The target is the molybdopterin synthase sulfur carrier subunit from Planctomycetota, or possibly one domain of it: MNIRVIISGRHYDQLGHVPGELSLEEGASVDEALGVIQAALPEGNRLPPSCLVAVSGQHLGTLASHQERTLTEGDELVVIAPVAGG

The starting binder is a nanobody: QVKLEESGGGLVQAGRSLRLSCAASEHIGDNKILGWFRQAPGKERESVAVILWGGGITSYADSVKGRFTISRDNAKKTLYLQMNSLKPEDTAVYYCAARDISGDSWYSWGQGTQVTVSS

This is the structural model for those sequences.
Amino acid sequence: MNIRVIISGRHYDQLGHVPGELSLEEGASVDEALGVIQAALPEGNRLPPSCLVAVSGQHLGTLASHQERTLTEGDELVVIAPVAGG
Amino acid sequence: QVKLEESGGGLVQAGRSLRLSCAASEHIGDNKILGWFRQAPGKERESVAVILWGGGITSYADSVKGRFTISRDNAKKTLYLQMNSLKPEDTAVYYCAARDISGDSWYSWGQGTQVTVSS
Repeated sequence: MNIRVIISGRHYDQLGHVPGELSLEEGASVDEALGVIQAALPEGNRLPPSCLVAVSGQHLGTLASHQERTLTEGDELVVIAPVAGG
Repeated sequence: QVKLEESGGGLVQAGRSLRLSCAASEHIGDNKILGWFRQAPGKERESVAVILWGGGITSYADSVKGRFTISRDNAKKTLYLQMNSLKPEDTAVYYCAARDISGDSWYSWGQGTQVTVSS
């Protein structure tokens, strides 16, 4: 099954290698998808722990601390990265 | 720490196919992410494709989507990269590496296998 991935943040959009879609098996979790997304970033880049995480409109919390859920076909995983200032 | 060894590279004409293998020295846990990377002369190493070992979640670089397929065989402890419709721009040394799902760095880089695509 496939899900859409949106990573919002000017820095991460400009890297040119941000996953827009993941292929996964039935029953895959948000944590598993987030792990693969972070692994797919260019070397030396990572999402800050304070990123907001939502799935198909359901706010789950932050990358560091969020509710877990199972992904289903057509889900949209949204990660909102903070503006650089850190 | 797992050791990884790449194989299957070679010289191939543009438009043709090649399959790379990456053999692991020990069992790969479900929470490991394995990846294929490549480095052309004078360029930075770039991610090509990654896969979560336990769940099969995959992601591809835009430049290879639709042409390359990453897969794994848990029983053989082997990661694969099927490369179809090869282009001269795919010429590089290809590496495999591992990463923990919650980690922030890649490890166990092999020596690499050369893929050369002629026009």

The site spans a target strand (Glu21 to Leu24), a helix (Asp31 to Ala40) and nearby loops. The binder's CDR2 lies along the strand and against the helix, which CDR1 and CDR3 also touch. Numbering is sequential along each chain and follows no antibody scheme. All structures and binding effects here are computed, not measured. Each mutant is made from and compared with the reference, the best design so far.

Does arginine in place of the binder's Ile57 make a better or a worse predicted binder?

Result: A far worse one, so Ile57 stays. This CDR2 isoleucine nestles between strand and helix, against the target's Leu22, Leu24, Ala28, Glu32 and Val36. The mutant cannot be placed reliably on the target, probably because a long, charged side chain suits this largely nonpolar patch poorly.

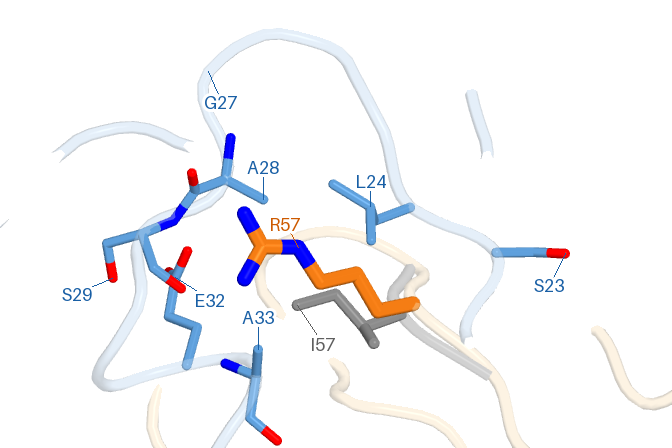
Arginine in place of Ile57, overlaid on the earlier pose near the target's Leu24, Ala28 and Glu32, with the old side chain gray, the new one orange and target residues blue. The close-ups each come from a single predicted structure, whose polar contacts are dashed; only those that persist from model to model count as bonds in the text.

Should aspartate in place of Ser59, with serine in place of Arg99, count as a predicted gain of binding?

Result: No, predicted binding falls sharply, and both mutations are dropped. Ser59 in CDR2 grazes the target's Pro19, Leu22, Val36 and Ala40, while Arg99 in CDR3 rests on its Ala39. No trustworthy pose emerges. A charge among nonpolar neighbors could be responsible, as could the shortened side chain at 99.

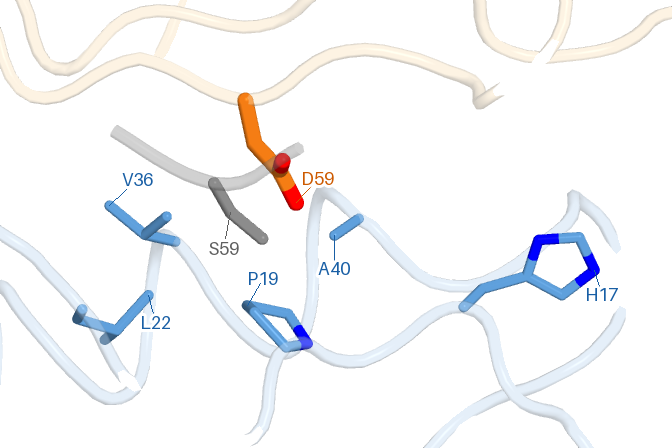
Aspartate in place of Ser59, with the target's Pro19, Leu22, Val36 and Ala40.

Tighter or looser predicted binding with tyrosine in place of Arg99?

Result: Neither, really, and Arg99 stays. Tyrosine keeps the contact with the target's Ala39 and adds Gln38. Elsewhere, the binder's Phe37 and Arg45 let go of the target's Glu43, and Ile101 leaves Glu32, so gains and losses may cancel.

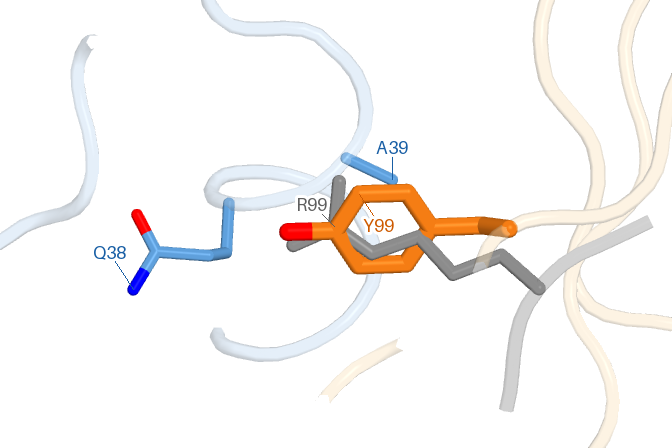
Tyrosine in place of Arg99, with the target's Gln38 and Ala39.

Methionine in place of Leu52: good idea or bad idea for predicted binding?

Result: Bad idea; predicted binding drops, and Leu52 stays. This CDR2 leucine leans on the target's Glu32. Methionine reaches Val36 as well, and the binder's Val50 picks up Ala39, so the contacts do not explain the loss.

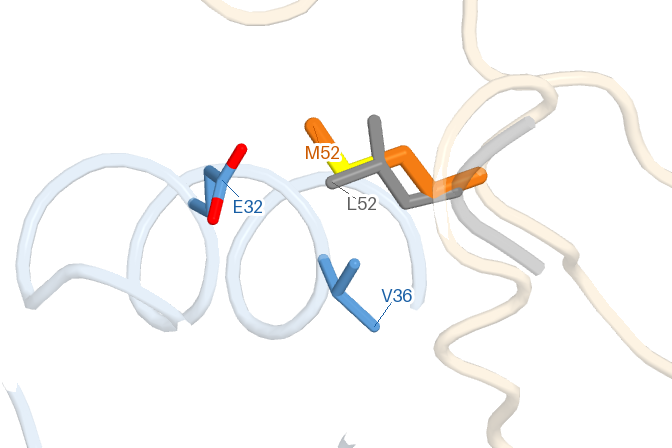
Methionine in place of Leu52, with the target's Glu32 and Val36.

Is the mutant with tyrosines in place of Thr58 and Ser102 a poorer predicted binder than the reference?

Result: No, it is predicted to bind better and becomes the reference. Tyr58 in CDR2 preserves the main-chain hydrogen bond to the target's Ser23 and lays its side chain against Ser23 and Glu25. In CDR3, where Ser102 had no lasting contact, tyrosine touches and hydrogen-bonds to the target's Asp31. The binder's Lys65 and Arg72 also gain salt bridges to Glu21 and Glu25, respectively, and Ile101 reaches Gly35. Larger side chains probably cover more surface, but neither mutation can take the credit alone.

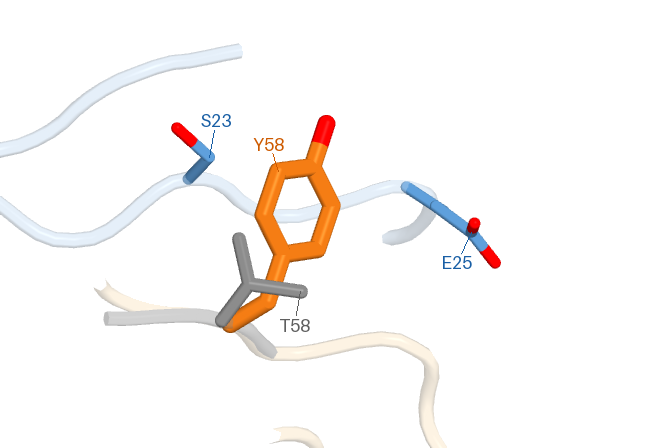
Tyrosine in place of Thr58, with the target's Ser23 and Glu25.

Would threonine in place of Tyr58, with proline in place of Trp106, make a stronger or a weaker candidate?

Result: Weaker, by prediction, so neither is kept. Threonine retains the main-chain bond but gives up the packing against the target's Ser23 and Glu25, and the binder's Arg72 loses its salt bridge. In CDR3, proline abandons the tryptophan's contact with the target's Ala39, although the binder's Tyr107 now hydrogen-bonds to that alanine's backbone. Losing either aromatic side chain could account for the decline.

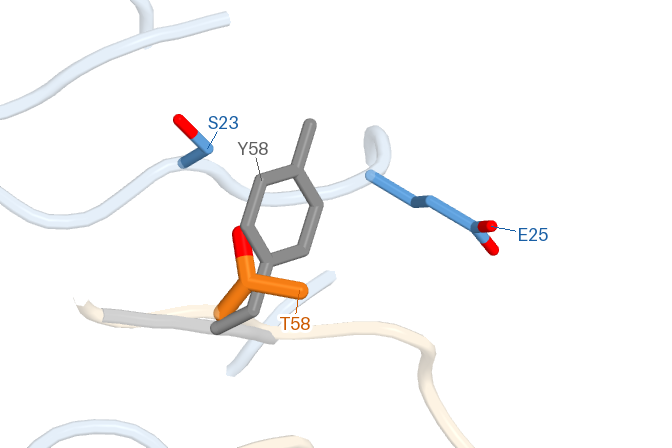
Threonine in place of Tyr58, with the target's Ser23 and Glu25.

Does isoleucine in place of Arg99 make a better or a worse predicted binder?

Result: A worse one, and Arg99 stays. In this reference, arginine lies against the target's Ala39 and hydrogen-bonds to the backbone of Gln38. Isoleucine only brushes Ala39, apparently lacking the reach and the polar tip for this spot.

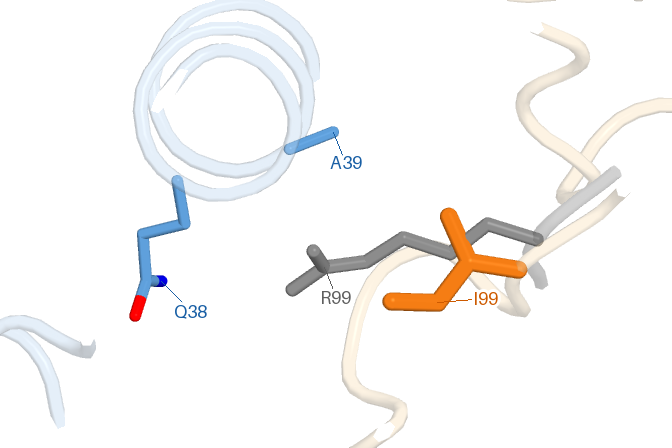
Isoleucine in place of Arg99, with the target's Gln38 and Ala39.

Should threonine in place of Tyr58, with valine in place of Arg99, count as a predicted gain of binding?

Result: No, the predicted loss is large, and the reference stands. Threonine again keeps only its main-chain bond, while valine loses the bond to the target's Gln38 and hardly reaches Ala39. The Arg72 salt bridge disappears, and the binder's Ile33 replaces Ile101 against the target's Gly35. Both smaller side chains may contribute to the loss.

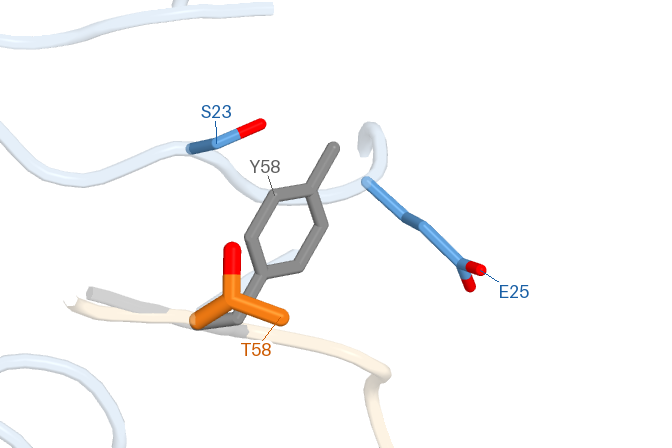
Threonine in place of Tyr58, with the target's Ser23 and Glu25.

Tighter or looser predicted binding with leucine in place of Arg99 and tyrosine in place of Trp106?

Result: Much looser in the prediction, so both are discarded. The original CDR3 residues both rest on the target's Ala39, with arginine also bonding to Gln38. The mutant has no dependable pose, perhaps because both supports at this end of the helix change at once.

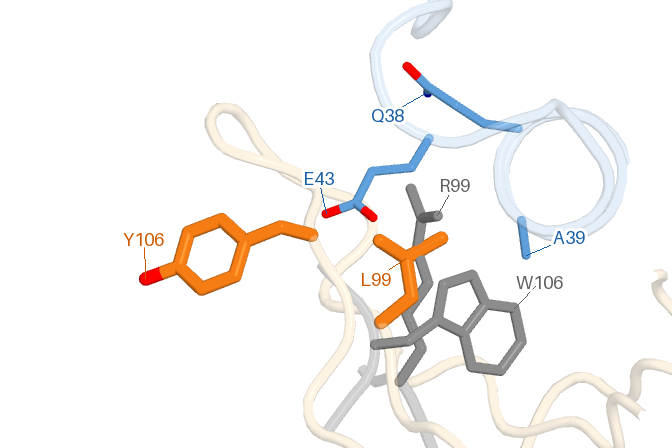
Leucine in place of Arg99 and tyrosine in place of Trp106, with the target's Gln38, Ala39 and Glu43.

Leucine in place of Gly56, with arginine in place of Ile57: good idea or bad idea for predicted binding?

Result: Bad idea; predicted binding drops steeply, and neither is kept. Gly56 makes a main-chain hydrogen bond with the target's Glu25, right beside the patch that Ile57 fills. The mutant's placement is uncertain. Arginine alone caused a similar collapse earlier, so this says little about leucine at 56.

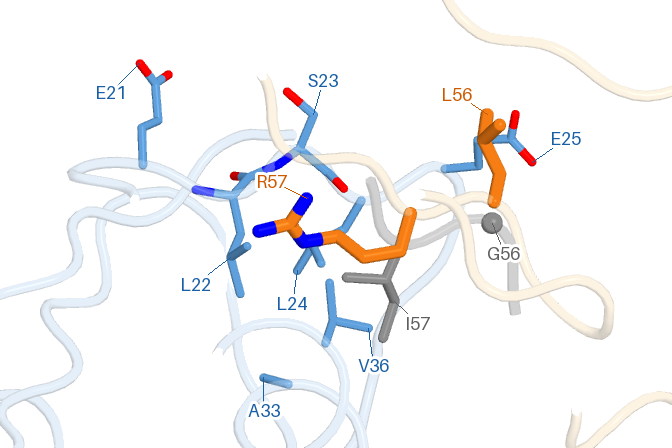
Leucine in place of Gly56 and arginine in place of Ile57, overlaid on the earlier pose near the target's Leu22, Leu24, Glu25 and Val36.

Is the mutant with phenylalanine in place of Arg99 a poorer predicted binder than the reference?

Result: Yes, far poorer, and Arg99 stays. No convincing pose replaces the one in which arginine meets the target's Gln38 and Ala39. Phenylalanine lacks only the hydroxyl of the tolerated tyrosine, which hints that a polar tip matters, although tyrosine was tested in an earlier reference.

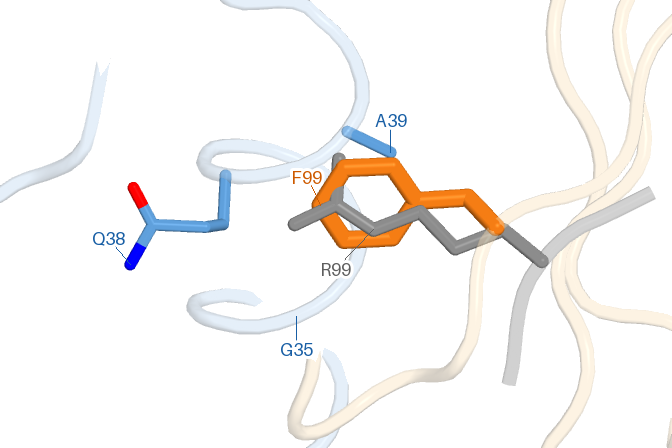
Phenylalanine in place of Arg99, with the target's Gly35, Gln38 and Ala39.

Would threonine in place of Ser59 make a stronger or a weaker candidate?

Result: Stronger, by prediction, and it becomes the reference. Serine only skims the target here. Threonine settles against the target's Pro19 and Leu22 and hydrogen-bonds to the backbone of Glu21. Its extra methyl group probably improves the nonpolar fit without sacrificing the hydroxyl.

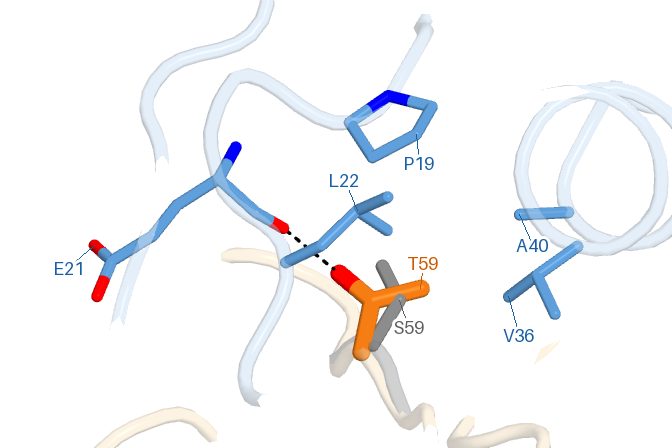
Threonine in place of Ser59, with the target's Pro19, Glu21 and Leu22.

Does leucine in place of Arg99 make a better or a worse predicted binder?

Result: A worse one, so Arg99 stays. In this reference arginine simply rests on the target's Ala39, and leucine does the same. The contacts leave the drop unexplained, though it fits the pattern of nonpolar replacements here.

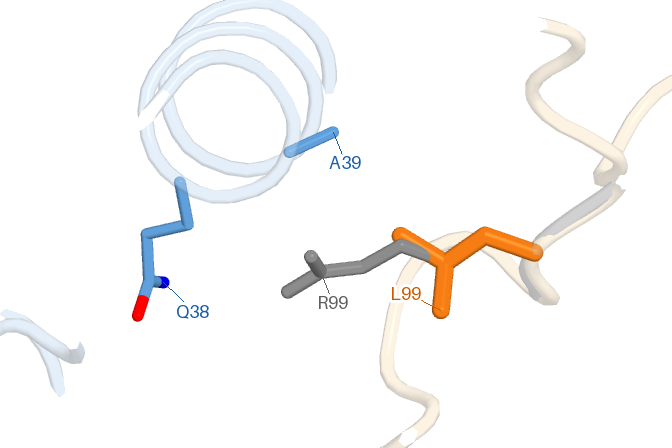
Leucine in place of Arg99, with the target's Gln38 and Ala39.

Should leucine in place of Ile57, with histidine in place of Tyr58, count as a predicted gain of binding?

Result: No, predicted binding is about level, and the reference is unchanged. Leucine fills much the same patch, trading the target's Ala28 for Ala33. Histidine keeps the contacts with the target's Ser23 and adds a hydrogen bond to its backbone, while the binder's Tyr102 loses its bond to Asp31. Keeping an aliphatic side chain at 57 and a ring at 58 seems to preserve the fit.

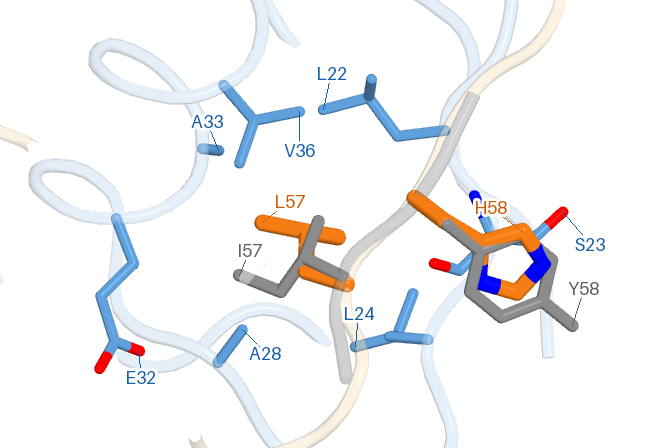
Leucine in place of Ile57 and histidine in place of Tyr58, with the target's Leu22, Ser23, Leu24, Ala33 and Val36.

Tighter or looser predicted binding with histidine in place of Ile57?

Result: Looser in the prediction, and Ile57 stays. Histidine hydrogen-bonds to the target's Glu32 and the backbone of Glu25 but loses touch with Leu22 and Val36. The binder's Arg72 salt bridge and Tyr102 hydrogen bond also disappear. The new polar bonds apparently cannot repay the lost nonpolar packing.

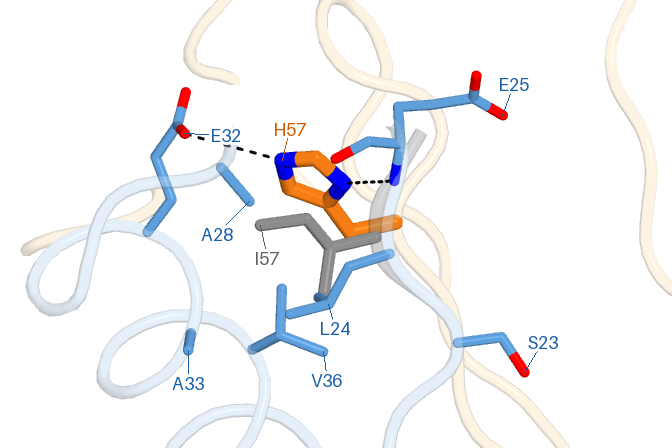
Histidine in place of Ile57, with the target's Leu24, Glu25, Glu32 and Val36.

Glutamine in place of Gly55: good idea or bad idea for predicted binding?

Result: Good idea; predicted affinity rises, and this mutant becomes the reference. The CDR2 glycine makes only glancing contact with the target's Glu25, whereas glutamine lies against Glu32. The binder's Leu52 also gains Val36, while Arg72 loses its salt bridge to Glu25. Fuller coverage of the helix probably outweighs that loss.

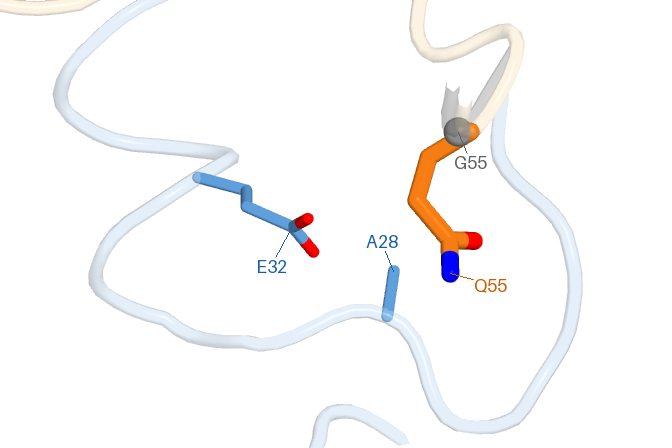
Glutamine in place of Gly55, with the target's Ala28 and Glu32.

Is the mutant with histidine in place of Tyr58 a poorer predicted binder than the reference?

Result: No, it is about equivalent, and Tyr58 stays. Both residues make the main-chain bond to the target's Ser23 and lie against it, so either ring appears to serve. The binder's Leu52 loses its contact with Val36 at little apparent cost.

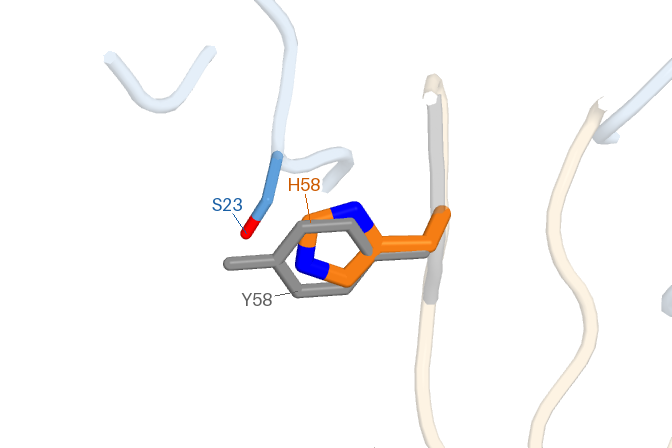
Histidine in place of Tyr58, with the target's Ser23.

The best design overall carries Gln55, Tyr58, Thr59 and Tyr102. It has a confidently modelled interface and is predicted to bind far better than the starting nanobody: QVKLEESGGGLVQAGRSLRLSCAASEHIGDNKILGWFRQAPGKERESVAVILWGQGIYTYADSVKGRFTISRDNAKKTLYLQMNSLKPEDTAVYYCAARDIYGDSWYSWGQGTQVTVSS

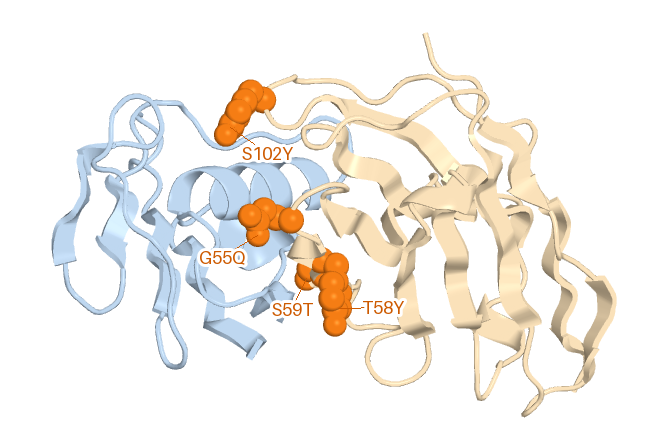
The whole final complex, with the target pale blue, the binder pale orange and the side chains that differ from the start shown as orange spheres.

For this target, the predictions favor a CDR2 that pairs with the strand and fills the space beside the helix. Binder position 57 wants an aliphatic side chain, isoleucine or probably leucine, against the target's Leu22, Leu24 and Val36. Position 58 bonds to Ser23 through its backbone and accepts tyrosine or histidine. Threonine at 59 combines nonpolar contact at Leu22 with a hydrogen bond to the Glu21 backbone, while Leu52 and Gln55 cover Glu32.

Along the helix, the predictions favor a long side chain with a polar tip at binder position 99, with arginine the safest choice against the target's Ala39. Trp106 beside Ala39 and Tyr102 at Asp31 are worth keeping, though neither position was changed alone. The binder's framework adds salt bridges from Arg45 to Glu43 and from Lys65 to Glu21. The predictions argue against arginine or histidine at 57, purely nonpolar side chains at 99 and methionine at 52, even where such a mutation brings new contacts.